The binder covered a mostly helical face of an ABM domain-containing protein from Lactobacillales, along with an adjoining loop and a little of the strand beyond it.

Target sequence: MIIVNAKFYIKEDKKSQFLKEIEGLISASKKDEGCLEYSLYESTDNQLEFVMIENWESQEAIEKHNTNPLLLAFAKNLSTYSSKKPVLQIAETK

The starting design, an 88-residue minibinder: GLKKIDIEKLTYKQFKDLFDIVAKEPGKAKTYEEALEKFKAKAAELGYGEEVKDMTVKEFIKFQSGFVKFYLLFWDKAKEFAELAKQQ

Predicted starting complex, target first:
Amino acid sequence: MIIVNAKFYIKEDKKSQFLKEIEGLISASKKDEGCLEYSLYESTDNQLEFVMIENWESQEAIEKHNTNPLLLAFAKNLSTYSSKKPVLQIAETK
Amino acid sequence: GLKKIDIEKLTYKQFKDLFDIVAKEPGKAKTYEEALEKFKAKAAELGYGEEVKDMTVKEFIKFQSGFVKFYLLFWDKAKEFAELAKQQ
Repeated sequence: MIIVNAKFYIKEDKKSQFLKEIEGLISASKKDEGCLEYSLYESTDNQLEFVMIENWESQEAIEKHNTNPLLLAFAKNLSTYSSKKPVLQIAETK
Repeated sequence: GLKKIDIEKLTYKQFKDLFDIVAKEPGKAKTYEEALEKFKAKAAELGYGEEVKDMTVKEFIKFQSGFVKFYLLFWDKAKEFAELAKQQ
């Protein structure tokens, strides 16, 4: 199983637009082959910081997920919503 | 062997040409094989025929995945391309 944590740092005036757009991505991503978890969480310490917690069956499942048009559109637009660079952390479970 | 496209090293024109095919050839293809054949045909029309002629389905999936990775991991260059797009 592969765990992906994608951290997002969002501009205050873009938060509503970001949350609206990512809602569609979450719904679509949960239907992607090999998706075991795809959930967005907001930091209790800073309401402009988020993490997407993803669990995938395999690296192949992640590569196929990255062909999802909604993910591509989200990724392309992310810099317009963001105050700084996202942080992507990937780990494989034993 | 097969010449492979490195998304990180593409010029803005090359990136836009190939990105527009991937983004506009929607998930209406029923299989990755069908999507690959459509991509090859369109890429060849734009002058990338030699680069794509022997591309496999596995290579095509990794190539498409590369656009998401580009926007997430190569942020400085992605911002540069976003600024160039505004000049049109």

All structures were predicted, and the effects on binding came from a computational assessment of those structures, not from measurement.

## Step 1: Helices 2 and 4

Y32L/L46I/V57L was expected to reduce affinity, so the start remained the working design. On helix 2, binder Y32 had rested against target K64 and T67 and hydrogen-bonded to T67. Leucine, shorter and without a hydroxyl, only grazed T67. The other two positions made no lasting target contact, leaving Y32L the likeliest cause.

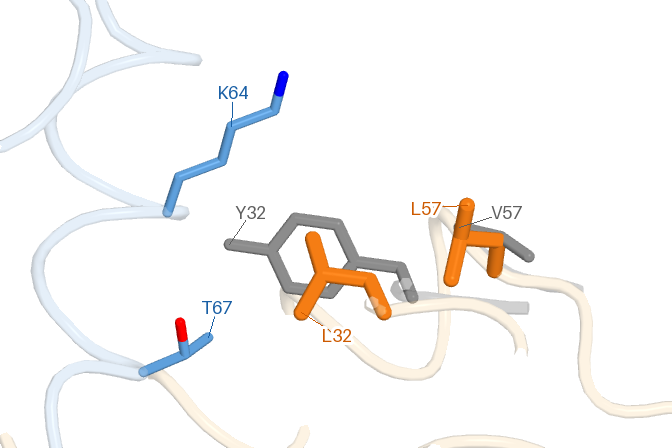
Y32L and V57L with target K64 and T67, showing old side chains in gray, new ones in orange and target residues in blue. Each close-up shows one of several predicted models, with close polar atoms joined by dashes; only those that persist from model to model count as bonds in the text.

## Step 2: Tryptophan at 68

With V68W, the modelled interface deteriorated sharply. Binder V68, on helix 4, had nestled against target N66, L71 and L72, whereas the variant could not be placed reliably. The indole was probably too large for the space valine occupied.

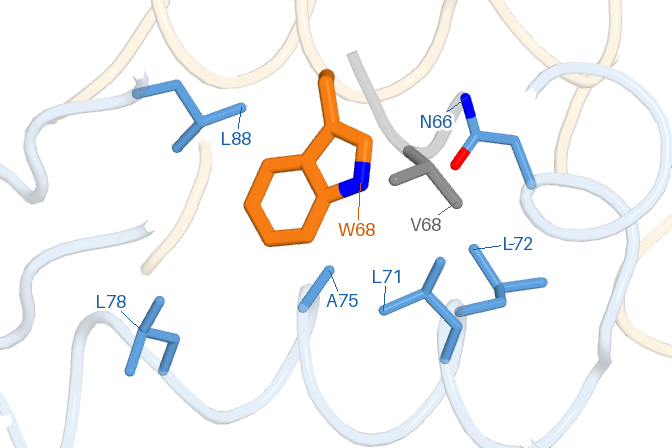
V68W with target N66, L71, L72, A75, L78 and L88.

## Step 3: Smaller side chains on helix 4

F67H/V68A/Y71T was predicted to be very harmful, and no dependable binding arrangement emerged. Binder Y71 had covered target L72, A75 and K76, while F67 had brushed target L72. Shrinking both along with V68 plausibly removed too much nonpolar surface, though their effects could not be separated.

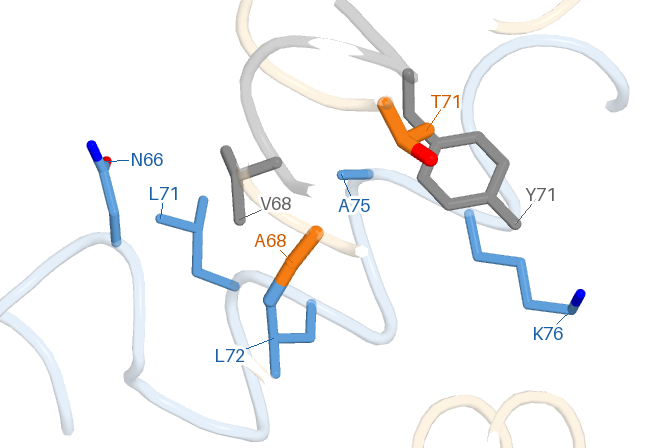
V68A and Y71T with target N66, L71, L72, A75 and K76.

## Step 4: Phenylalanines on helix 4

V68A/K69F/Y71F was expected to hurt badly, again leaving the binder's placement uncertain. Binder K69 had only skimmed target N66, and Y71F preserved the aromatic ring. That cast suspicion on V68A, shared with step 3, without isolating it.

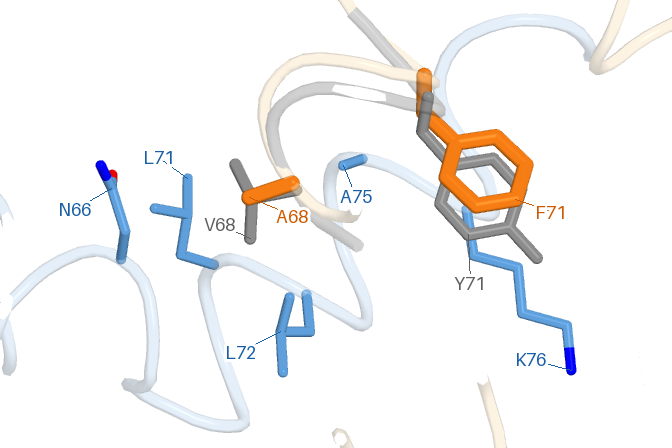
V68A and Y71F with target N66, L71, L72, A75 and K76.

## Step 5: Larger side chains on helix 4

K62R/S65L/V68W was expected to reduce affinity greatly. Binder K62 had leaned on target E63, and S65 had formed a hydrogen bond to target N66 that a leucine side chain cannot make. No convincing complex was found, an outcome V68W had already produced alone.

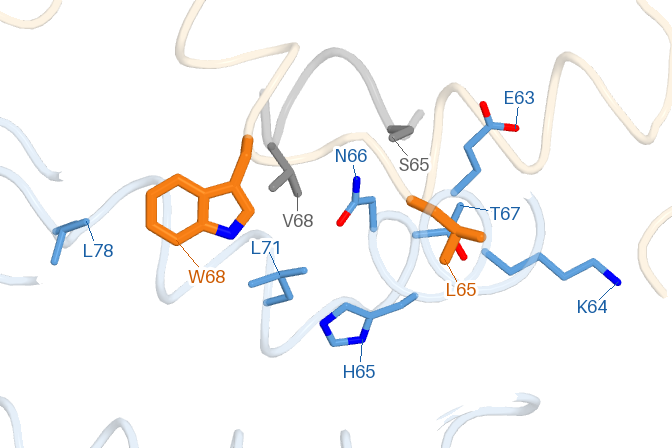
V68W and S65L laid onto the earlier design's pose, with target E63, K64, H65, N66, T67, L71 and L78.

## Step 6: Around target T67

Y32M/I61A/Q64F made the modelled interface deteriorate severely. Binder M32 still met target T67 but lacked tyrosine's hydrogen bond and its contact with target K64. On helix 4, I61A gave up target E63 and K64, and neighbouring K62 also left E63. Binder F64 kept glutamine's contact with target T67 and added target L72, apparently too little compensation.

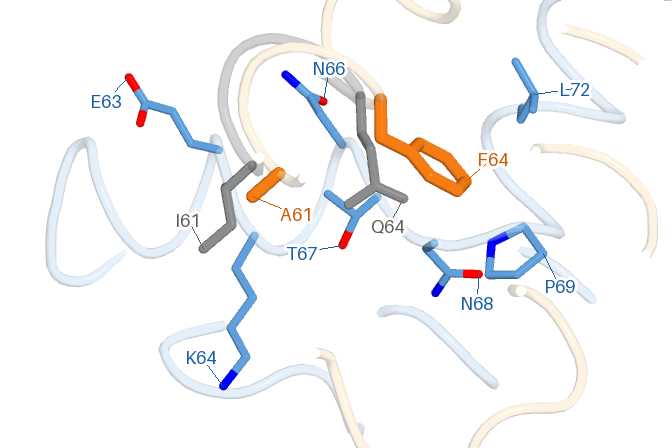
Q64F and I61A with target E63, K64, N66, T67, N68, P69 and L72.

## Step 7: Alanine at 75

W75A was predicted to be harmful. From helix 5, the binder's tryptophan had spanned target S79 and the loop residues S82, K84, K85 and P86. Alanine reached only K85, suggesting that a broad side chain was needed to cover this loop.

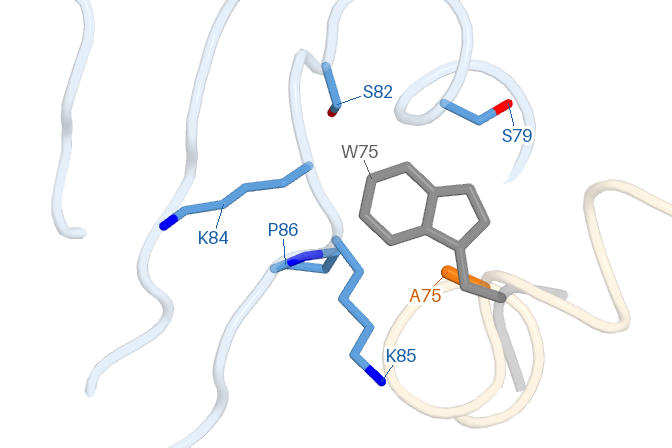
W75A with target S79, S82, K84, K85 and P86.

## Step 8: Positions 19, 68 and 79

F19L/V68K/K79I was expected to hurt greatly and yielded no trustworthy complex. Binder F19, on helix 1, had lain against target L72 and K76, while K79 on helix 5 had grazed target S79. Putting a charge into valine's largely nonpolar site was the most plausible problem.

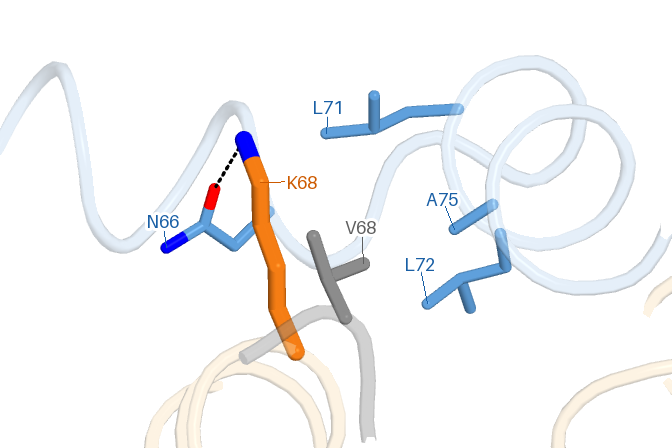
V68K with target N66, L71, L72 and A75.

## Step 9: Asparagine at 62

K62N was predicted to be harmless, but offered no gain and was not kept. The shorter side chain nearly let go of target E63, which instead gained a hydrogen bond from binder S65 and a salt bridge with binder K69. These shifts may have cancelled out.

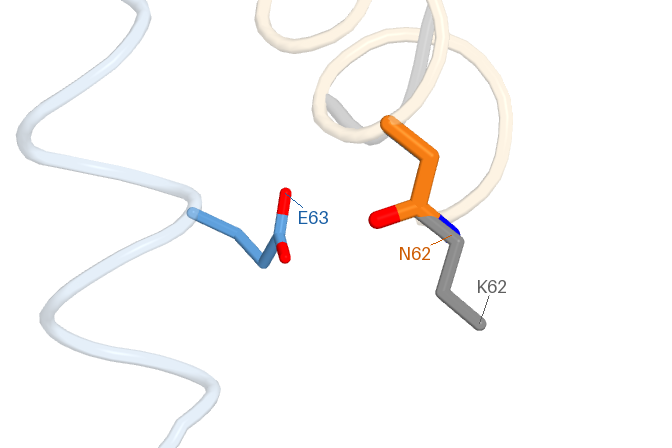
K62N with target E63.

## Step 10: Helices 1 and 2

Under F19V/Y32L/L46K, the modelled interface deteriorated markedly. Binder V19 retained only a faint touch on target L72, as did L32 on target K64 and T67, while position 46 stayed out of contact. Replacing both aromatic rings with shorter side chains probably loosened both patches.

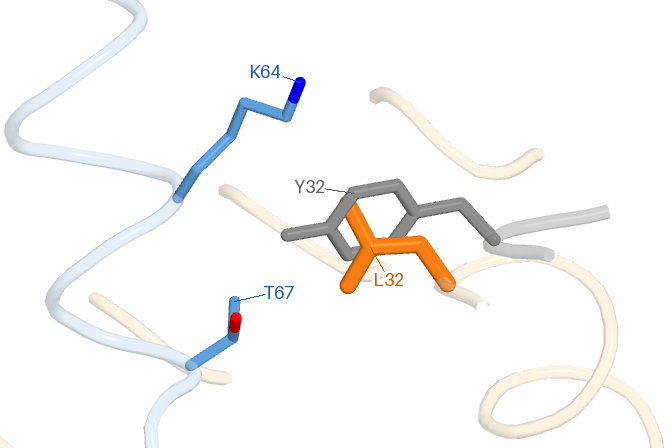
Y32L with target K64 and T67.

## Step 11: Positions 19, 65 and 71

F19Y/S65G/Y71I was expected to reduce affinity steeply. Binder Y19 preserved the contacts with target L72 and K76, so the other changes looked more responsible: G65 lost the hydrogen bond to target N66, and I71 no longer reached target L72. Binder V68 and W75 also slipped off target N66 and K84, respectively.

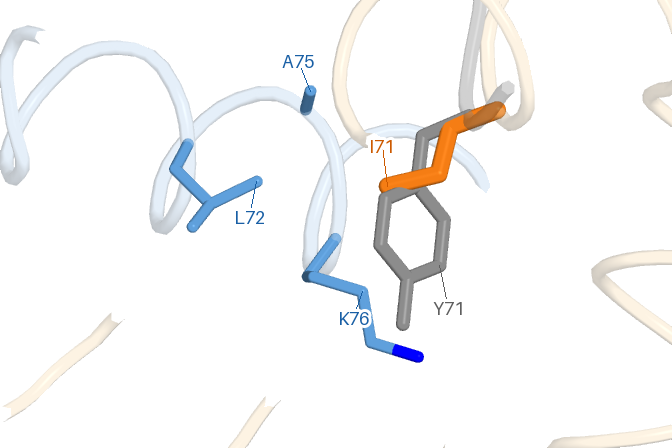
Y71I with target L72, A75 and K76.

## Step 12: Polar residues at 26, 65 and 73

P26Q/S65N/L73E was expected to enhance affinity and became the working design. On helix 1, binder Q26 met target T67, where proline had made no lasting contact. Binder N65 kept serine's hydrogen bond to target N66, and its longer amide added one to the backbone of target E63. L73E exchanged packing against target L88 for a backbone hydrogen bond to target K85.

The new bonds may have outweighed packing lost at binder I61, K62 and L72, but no single change could be credited.

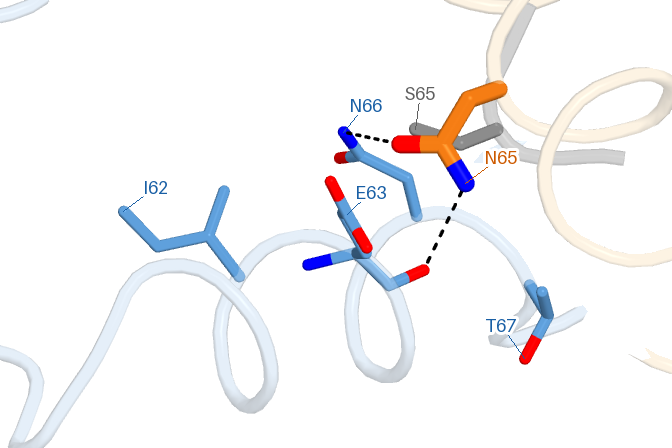
S65N with target I62, E63, N66 and T67.

## Step 13: Methionine at 23 with two leucines

A23M/Y32L/Y71L was predicted to be harmful and was dropped. On helix 1, binder A23 had scarcely reached target P69, whereas methionine lay against target L72 and A73. Binder L71 held tyrosine's contacts with target A75 and K76. However, Y32L lost target K64 and the hydrogen bond to target T67, and binder V68 parted from target L71 and L72, losses that seemed to dominate.

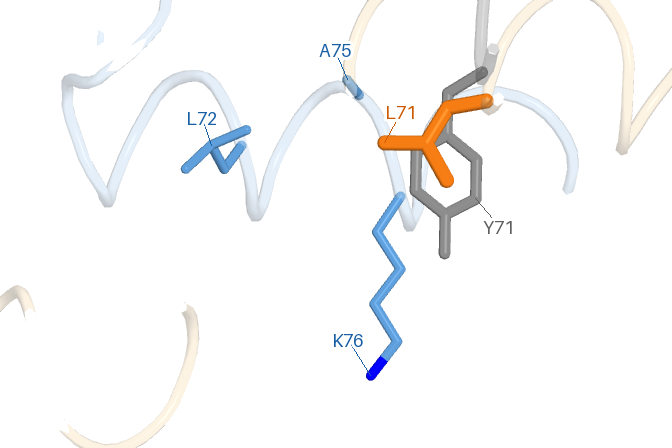
Y71L with target L72, A75 and K76.

## Step 14: Threonine at 19 with two leucines

F19T/Y32L/Y71L was expected to hurt severely. Binder T19 hydrogen-bonded to target K76, and binder L71 still met target A75 and K76. But neither position 19 nor V68 now covered target L72, and L32 hardly reached target T67. One new bond apparently could not repay this.

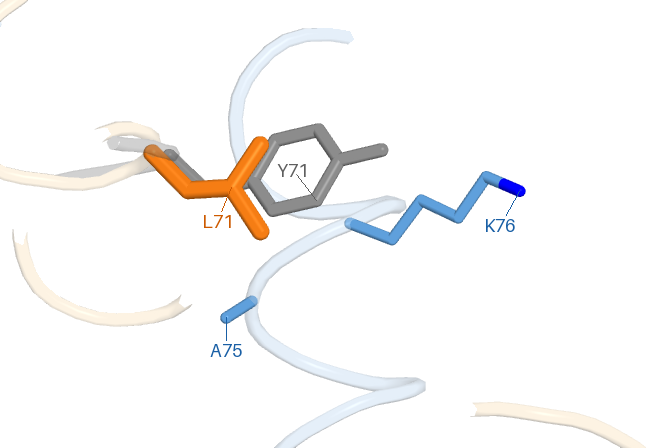
Y71L with target A75 and K76.

## Step 15: Positions 19, 23 and 71

With F19T/A23M/Y71L, the modelled interface improved, and all three changes were carried forward. Binder T19 touched target L72 and hydrogen-bonded to K76, M23 stretched across target L72, A73 and K76, and binder L71 kept target A75 and K76. Binder D20 gained a salt bridge to that same lysine, V22 reached target L72, and Q26 bonded to the backbone of target T67.

Each change had appeared in step 13 or 14 alongside Y32L. Keeping Y32, pairing T19 with M23, or both could explain the difference.

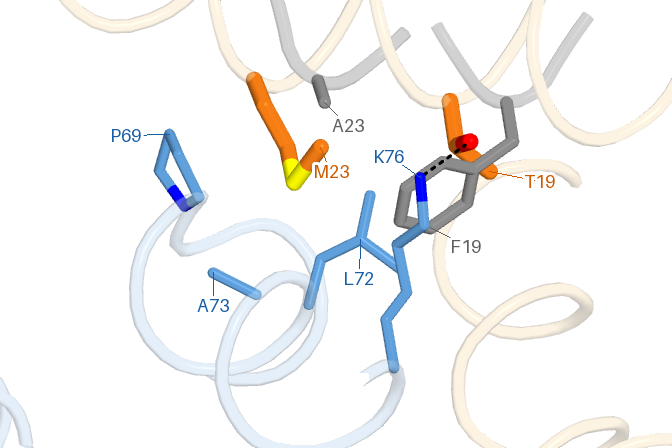
F19T and A23M with target P69, L72, A73 and K76.

## Step 16: Starting residues on helix 4

The reversions N65S/L71Y/E73L were predicted to be very harmful. They removed the hydrogen bonds to target E63 and K85. Binder Y71 regained target L72, but T19 lost both that residue and its bond to target K76, perhaps because the returning ring competed for the same patch.

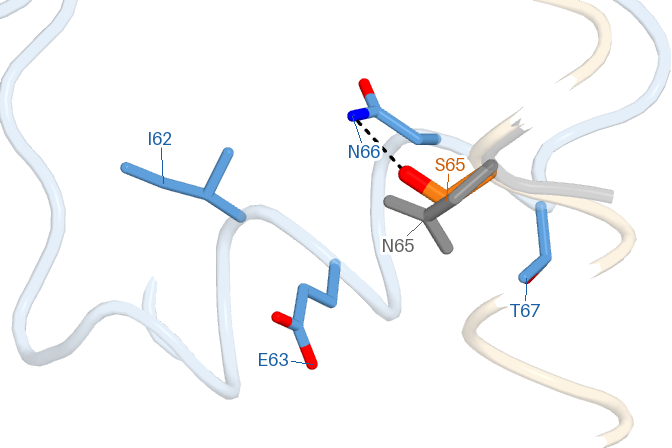
N65S with target I62, E63, N66 and T67.

## Step 17: Positions 26, 71 and 82

Q26F/L71K/A82L was expected to reduce affinity drastically, with no reliable docking. Phenylalanine could not reproduce binder Q26's hydrogen bond to the backbone of target T67, and K71 would bring a positive charge near target K76. A82L added bulk on helix 5 where alanine had skimmed target K76, S79 and T80. Any of these could have contributed.

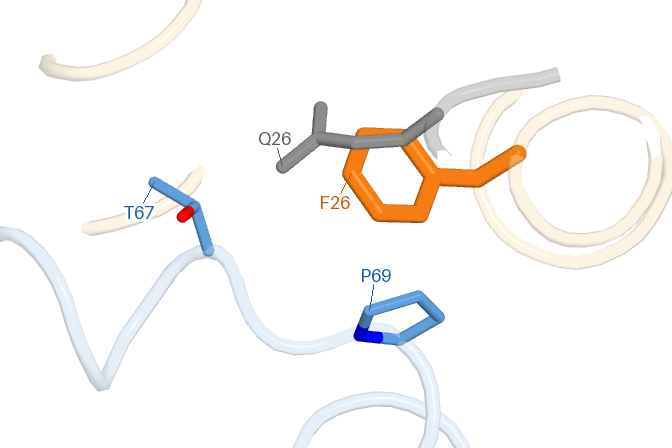
Q26F with target T67 and P69.

## Step 18: Valine at 25

E25V was predicted to be helpful and entered the working design. This helix 1 position made no lasting target contact before or after. Binder M23 gained target P69, while V22 and V68 lost some packing and Q26 lost its bond to target T67. The contacts did not explain the gain.

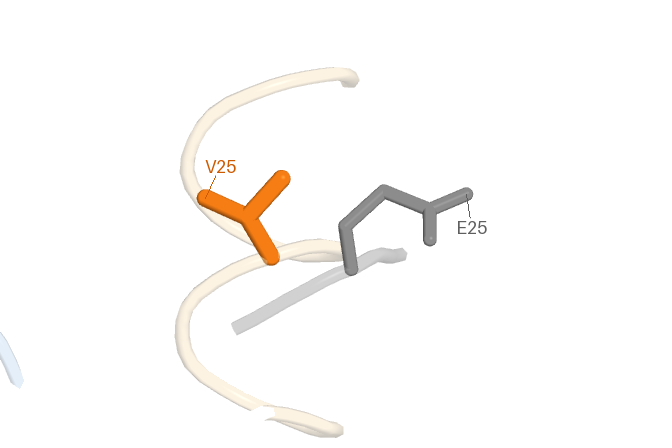
E25V, with no target residue near enough to be drawn.

## Step 19: Aspartate at 82

A82D was expected to hurt and was set aside. Aspartate pressed against target T80, which alanine had only brushed, and binder V22 and V68 recovered their packing. Yet binder W75 lost target L78 and K79 lost target S79, suggesting that helix 5 sat less snugly.

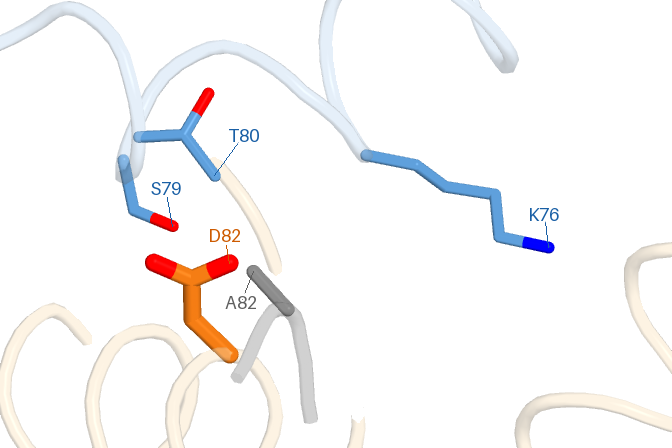
A82D with target K76, S79 and T80.

## The final design

The best design came from step 18 and carried F19T/A23M/E25V/P26Q/S65N/Y71L/L73E. Together, these changes were expected to enhance affinity greatly over the start.

Final sequence: GLKKIDIEKLTYKQFKDLTDIVMKVQGKAKTYEEALEKFKAKAAELGYGEEVKDMTVKEFIKFQNGFVKFLLEFWDKAKEFAELAKQQ

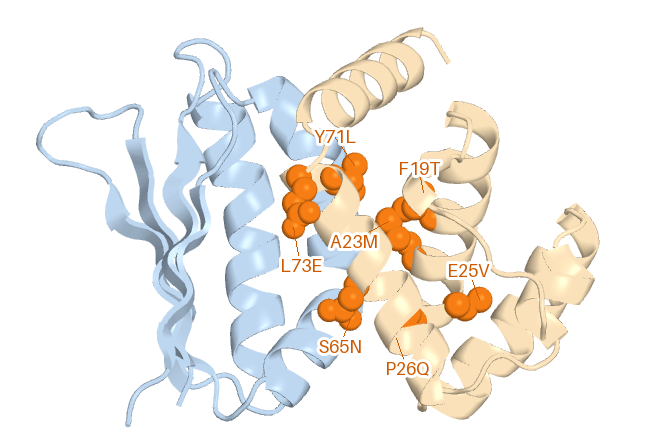
The whole final complex, target pale blue and binder pale orange, with side chains that differ from the start as orange spheres.

## What the predictions favored

Around target E63, N66 and T67, the predictions favored hydrogen-bonding side chains, namely binder Y32 and N65, supported by packing from I61 and Q64. Along the target helix from P69 to K76, they favored nonpolar binder M23 and L71, with T19 and D20 as polar partners for target K76. At the target loop, they favored the broad ring of binder W75, with a backbone hydrogen bond from E73 alongside. Most of these preferences came from combined changes; those for V68 and W75 were also tested singly.

Position 68 fared best with compact, nonpolar valine, as every variant with tryptophan, alanine or lysine there lost a dependable placement. The predictions also argued against trimming W75, placing aspartate at 82 and, though it was never changed alone, replacing Y32 with leucine or methionine.